Substitutions in a minibinder against a Nitrosomonas DUF3293 protein

The binder covered an arginine-rich surface of the DUF3293 domain-containing protein from Nitrosomonas, made up of helices, an exposed strand edge and both ends of the chain. All structures and outcomes here were computed from predicted models of the interface, not measured.

Target sequence: MTSKLPEILVAQYRLADYRVGSGTDAFIMHIDRYSAPMNKLMTAKQVSNAAIITAYNPLGRRQSAQNNREAHVTLQGALDRRAVCLIESTNLDPAGTWPDETGFCVLGVRFETVCALGLRFRQNAIVWIHNDAVPRLHLLR

Starting binder, 79 residues: MSKIKLVANELENGKYQVYLIETIEFKKNGKIFSQSLLIEEKEVSEEKAQEIMKGAEKEPGNHFEMEISLEEGIKLINQ

Predicted structure:
């Protein structure tokens, strides 16, 4: 079974910068590339998995800043009940053609729970990081 | 590889959302591709969620999940 998502959109997700945190301690991850800082973080928190998830722009459709903020706060609440560690993240388009999307790097939440939250917030994809600290794109459509 | 699961998660209002999800994973050109497809979902009471998810262990964060066949999953979510 193949995804309903346009190939160009999936390619954009694969090429994005996935920034975790802010300030001098922030680091950037890329799909299919080992992340030493993520490995160190998961080790320090004694977890074997992590994910990047956003509530911005459901179905890949831009919405108002207010609606994105409200969704972000709602997602934060849902993740706070479940996560070992929750860090704000930003998905960045290196070409500058898409606006930044704020989300969360969540540690220690089960894969199916992250998928269910992504579906609840009508997201096209999440990023899943297994114990190898290699982020992988996981489509929800 | 393909797996079908029922997944139930508590909502802020104390009800649960139940999802019937198929997850597919495959490798192409050294890259891993994975996808979940939502087959059906339903908001239900906690009591109904526990009935649907009978036999599944409750996980942290008020999460239930169990592997299931497509036919049985559809039956349970629509009962």
């Amino acid at each position: 079974m193949t995804s309903k998502l346009p190939e160009i959109l999936v390619a954009q997700y694969r090429l994005a910068d996935y920034r975790v945190g802010s300030g001098t301690d922030a680091f950037i991850m890329h799909i299919d590339r080992y992340s030493a800082p993520m490995n160190k973080l998961m080790t320090a928190k004694q977890v074997s998995n992590a994910a990047i998830i956003t509530a911005y722009n459901p179905l890949g459709r831009r919405q108002s800043a207010q609606n994105n903020r409200e969704a972000h706060v709602t997602l934060q609440g849902a993740l706070d009940r479940r996560a070992v560690c929750l860090i704000e993240s930003t998905n960045l388009d290196p070409a500058g053609t898409w606006p930044d999307e704020t989300g969360f790097c969540v540690l220690g939440v089960r894969f199916e729970t992250v998928c269910a939250l992504g579906l609840r917030f009508r997201q096209n994809a999440i990023v899943w990081i297994h114990n190898d600290a290699v982020p992988r794109l996981h489509l929800l459509r | 590889m393909s797996k079908i699961k029922l997944v139930a998660n508590e909502l802020e209002n104390g009800k649960y959302q139940v999802y019937l999800i198929e997850t597919i994973e495959f490798k192409k050109n050294g890259k891993i591709f994975s996808q979940s497809l939502l087959i059906e979902e339903k908001e239900v009471s906690e009591e109904k969620a526990q009935e649907i998810m009978k036999g599944a262990e409750k996980e942290p964060g008020n999460h239930f999940e169990m592997e299931i066949s497509l036919e049985e999953g559809i039956k349970l979510i629509n009962q």

Each step tested one substitution on the incumbent, the best design up to that point.

Step 1. K5R was predicted to weaken binding sharply. Lys5, on the binder's first strand, had formed a salt bridge with target Glu112. The variant could not be placed reliably on the target. Arginine keeps the positive charge, so the contacts offered no clear explanation.

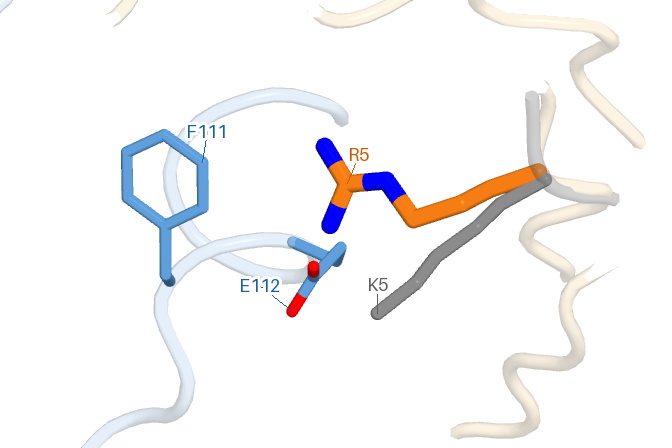
K5R overlaid on the earlier pose near Phe111 and Glu112, with the old side chain gray, the new one orange and target residues blue. Throughout, dashed lines are the polar contacts of just the one model drawn; some don't hold up in repeat predictions, and the text doesn't count them.

Step 2. Q35K greatly weakened predicted binding. Gln35, on the binder's third strand, had packed against target Ser3, Leu139 and Arg141 and hydrogen-bonded to the Arg141 backbone. With lysine, no dependable complex emerged, perhaps because it fitted poorly between the target's chain ends.

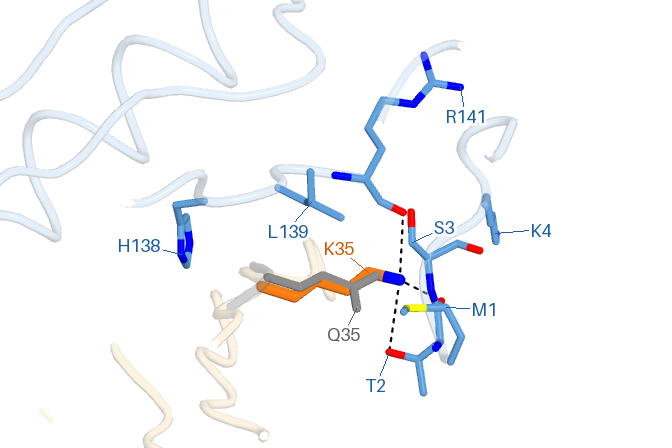
Q35K near target Ser3, Leu139 and Arg141.

Step 3. Q35V was also predicted to weaken binding severely, leaving the binder's position uncertain. Valine is short and cannot hydrogen-bond through its side chain, so it probably could not replace glutamine's reach toward the target backbone.

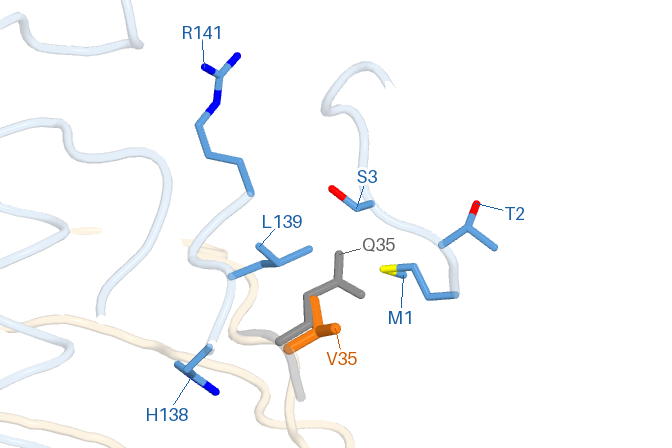
Q35V overlaid on the earlier pose near target Ser3, Leu139 and Arg141.

Step 4. E65S was predicted to weaken binding. Glu65, on the binder's fourth strand, had formed a salt bridge with target Arg110 while lying against the like-charged Glu112. Serine scarcely reached either, although binder Lys28 gained contact with target Glu7. Relieving the repulsion apparently did not make up for losing both the bridge and the packing.

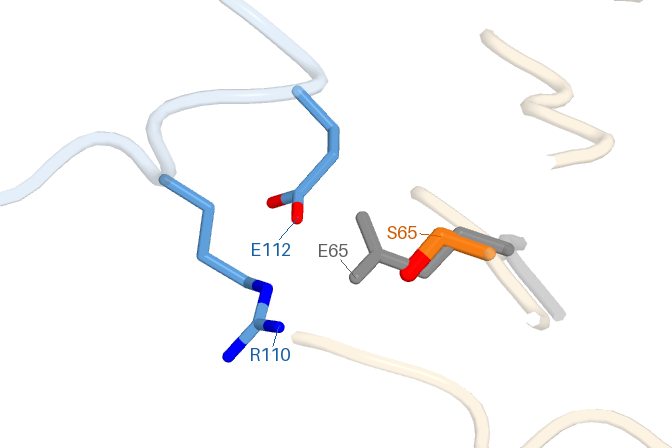
E65S beside target Arg110 and Glu112.

Step 5. With S36L, predicted binding was far weaker. Binder Ser36 had hydrogen-bonded to target His138 and paired its backbone with Leu139, joining the third strand to the target's strand edge. The variant had no trustworthy placement. Leucine lacks the hydroxyl, and its bulk may have crowded this close pairing.

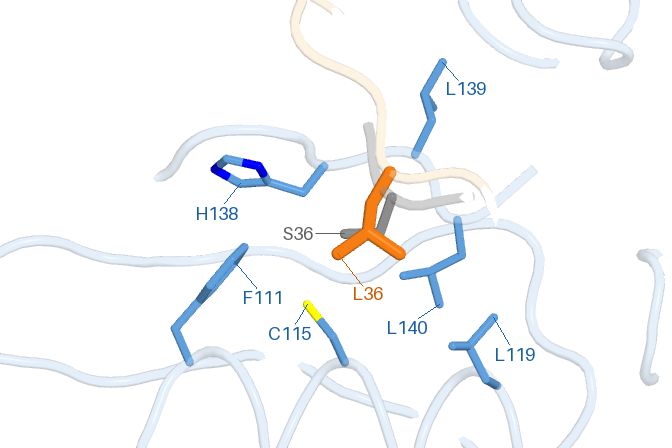
S36L near target Leu119, His138 and Leu139.

Step 6. E12R was predicted to weaken binding by a wide margin. From a binder loop, Glu12 had made salt bridges with target Arg81 and Arg120. Reversing its charge plausibly turned attraction into repulsion, and no convincing complex remained.

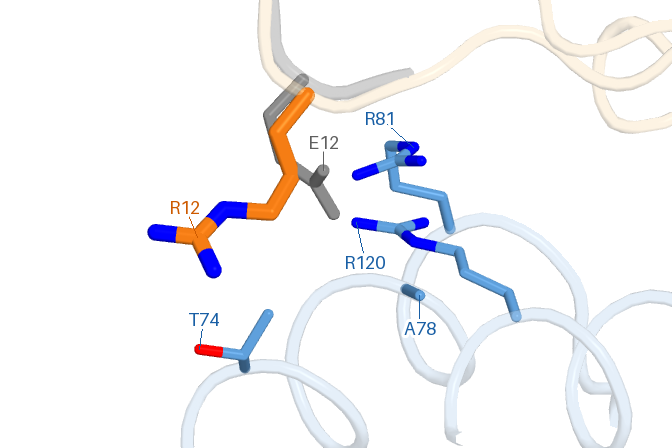
E12R overlaid on the earlier pose near target Arg81 and Arg120.

Step 7. F33Y left predicted binding about the same and was not kept. Both rings, on the binder's third strand, rested against target Arg14, and the added hydroxyl found no evident partner.

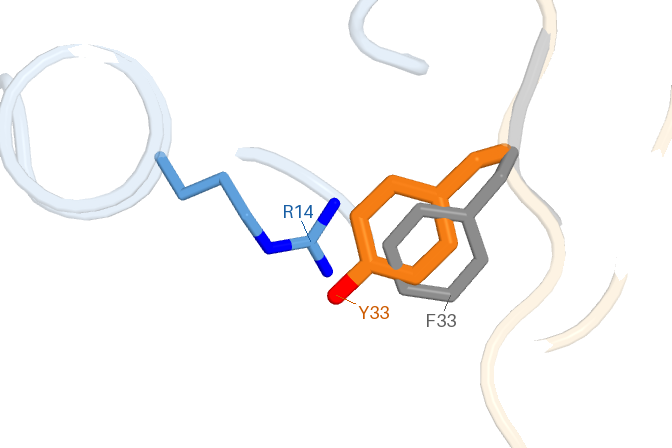
F33Y beside target Arg14.

Step 8. E65L was predicted to strengthen binding and became the incumbent. Leucine gave up the salt bridge with target Arg110 but still packed against Glu112, while binder Val7 lost its contact with that residue. Serine had also removed the charge, so the difference was probably leucine's larger nonpolar surface, which preserved packing without repulsion.

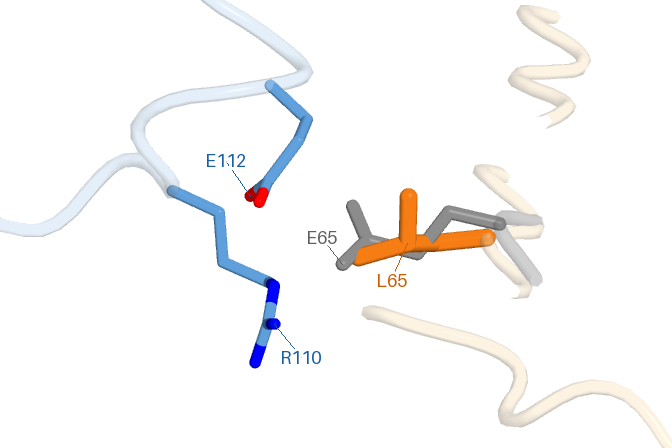
E65L beside target Arg110 and Glu112.

Step 9. Q35R made little difference to predicted binding, and Gln35 stayed. Arginine lost contact with target Arg141 but hydrogen-bonded to the backbones of Met1 and Thr2 and still lay against Ser3 and Leu139. Binder Ile32 also met target Arg136. These contacts may have compensated. Positive charge alone thus seemed unlikely to explain the lysine result, although the incumbent had since changed.

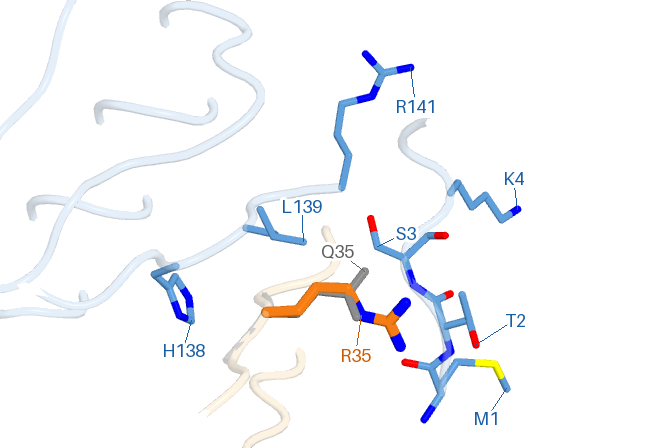
Q35R near target Met1, Thr2, Ser3 and Arg141.

Step 10. L11K was predicted to weaken binding drastically. Leu11, on the binder's first strand, had rested against target Arg120. Lysine would bring a positive charge close to that arginine, a possible reason why the variant had no reliable position on the target.

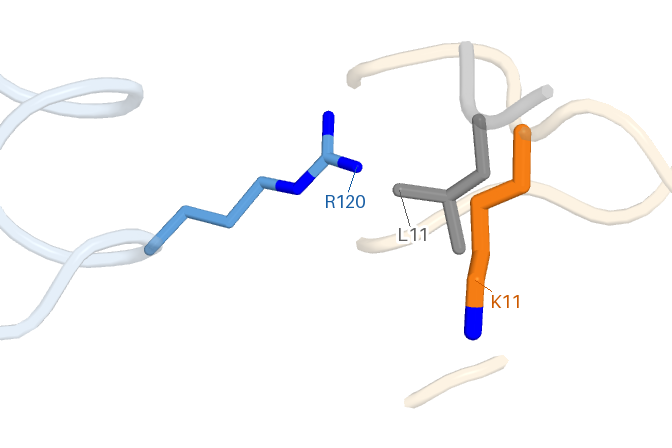
L11K overlaid on the earlier pose beside target Arg120.

Step 11. L65I strengthened predicted binding and was carried forward. Leucine had packed only against target Glu112, whereas isoleucine also reached Arg110. Binder Val7 gained contact with target Ala116, and binder Gln35 a hydrogen bond to the Thr2 backbone. Isoleucine's branching near the backbone suits strands and may have improved the fit.

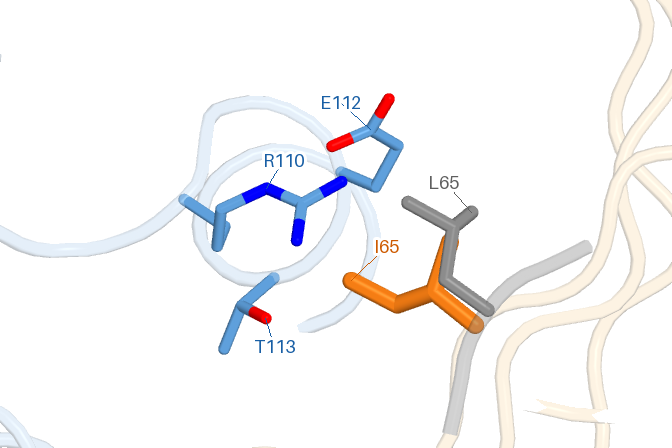
L65I near target Arg110, Glu112 and Thr113.

Step 12. H63D was predicted to strengthen binding greatly and became the incumbent. His63, in a binder loop, had packed against target Arg82 and Thr113 and hydrogen-bonded to the latter. Aspartate traded these contacts for a salt bridge with Arg82, the likeliest source of the gain. Binder Pro60, Val7 and Leu37 gained packing against target Arg82, Glu112 and Arg141, respectively. Binder Gly61 lost its backbone hydrogen bond to Arg82, Leu11 its packing against Arg120, and Gln35 its packing against Thr2.

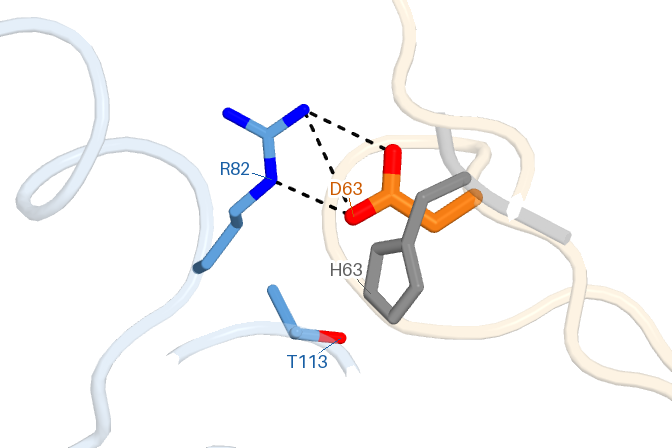
H63D beside target Arg82 and Thr113.

Step 13. F33Y, tested on the new incumbent, again left predicted binding essentially unchanged. The ring's contact switched from target Arg14 to Met1, suggesting some freedom at this position. Phe33 was retained.

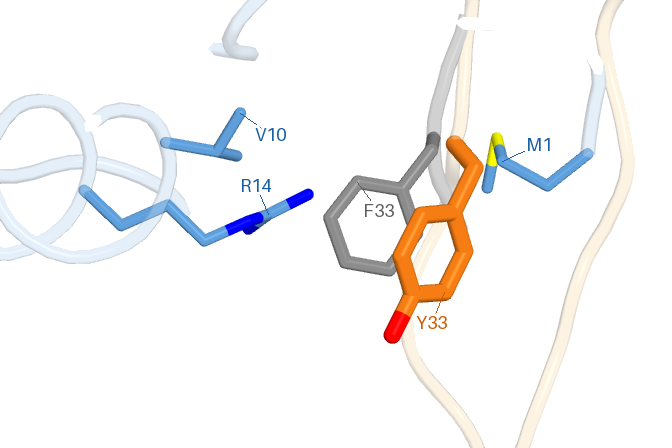
F33Y near target Met1, Val10 and Arg14.

Step 14. N29D had no appreciable effect on predicted binding and was set aside. Neither side chain at this binder loop position touched the target consistently, so the added negative charge had no lasting partner.

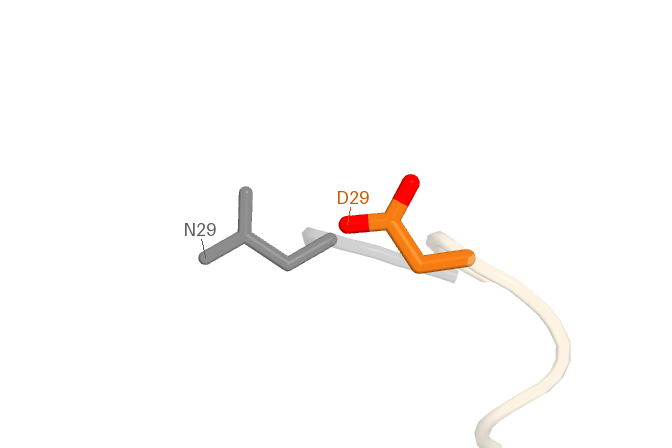
N29D with the old binder overlaid on the new pose, and no target residue near enough to be drawn.

Step 15. V7T was predicted to leave binding much as it was, and Val7 stayed. This first-strand valine had packed against target Glu112 and Ala116, which the more polar threonine only grazed. Binder Leu37 also lost contact with target Arg141. New packing of binder Leu11 and Tyr19 against Arg120, and of Gln35 against Thr2, may have offset these losses.

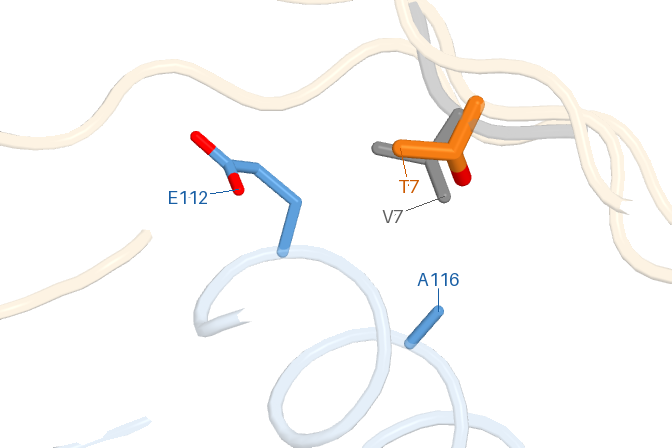
V7T beside target Glu112 and Ala116.

Step 16. With K28H, predicted binding held roughly level, and the substitution was dropped. Neither residue at this second-strand position made steady contact with the target. Binder Leu37 lost its packing against target Arg141 at no evident cost.

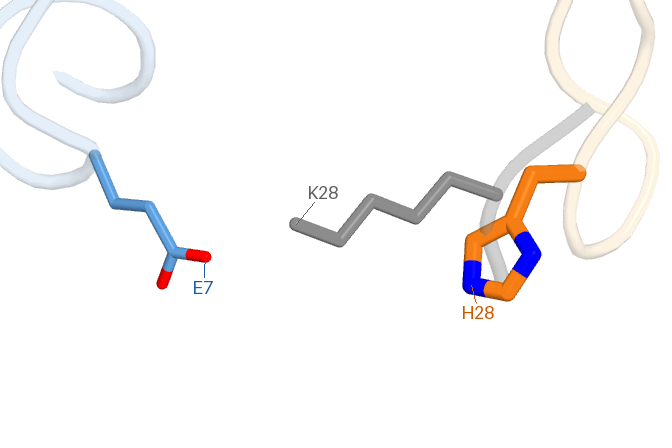
K28H near target Glu7.

Step 17. K5A produced no clear change in predicted binding and was not adopted. Alanine lost the salt bridge with target Glu112 and hardly reached it, and binder Leu37 again left Arg141. The bridge thus appeared dispensable in this incumbent, making its loss a doubtful explanation for the K5R result.

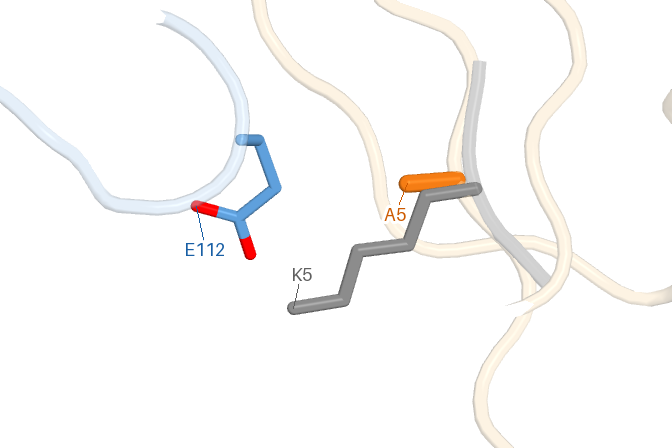
K5A beside target Glu112.

The best design overall came from step 12 and differed from the start by H63D and E65I. It had a confidently modelled interface and was predicted to bind far more strongly than the starting binder.

Final sequence: MSKIKLVANELENGKYQVYLIETIEFKKNGKIFSQSLLIEEKEVSEEKAQEIMKGAEKEPGNDFIMEISLEEGIKLINQ

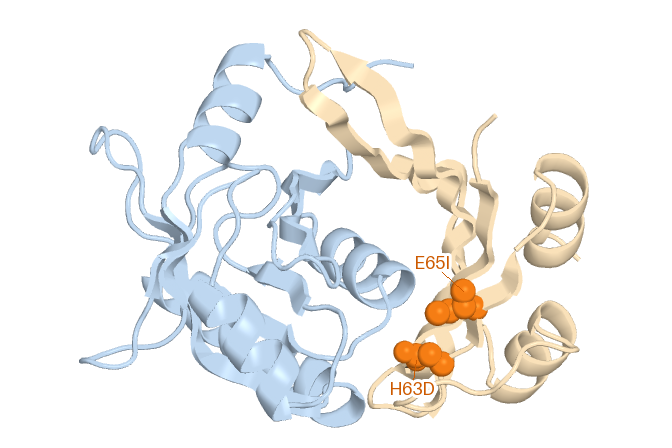
The final complex, with the target pale blue, the binder pale orange and the side chains that differ from the start as orange spheres.

Against this target, the predictions favor acidic side chains facing the helical arginines: binder Asp63 at Arg82, Glu12 at Arg120 and, though never varied, Glu10 at Arg81. They disfavor positive charge at binder positions 11 and 12. At position 65, where target Arg110 and Glu112 present opposite charges side by side, they favor nonpolar bulk, with isoleucine ahead of leucine, leucine ahead of glutamate, and serine last.

Along the target's strand edge, the models favor keeping binder Ser34 and Ser36, which paired with the Leu139 backbone and hydrogen-bonded to His138. Leucine at 36 is disfavored. Position 35 appears to need a long side chain able to hydrogen-bond to the target's chain ends, with glutamine or arginine preferred to valine or lysine. Binder Tyr19, Ile21, Thr23 and Leu38 covered the nonpolar patch of target Phe111, Ala116 and Leu119, but were not tested. The substitutions at binder positions 7, 28, 29 and 33 mattered little, and position 5 tolerated alanine, though the predictions argue against arginine there.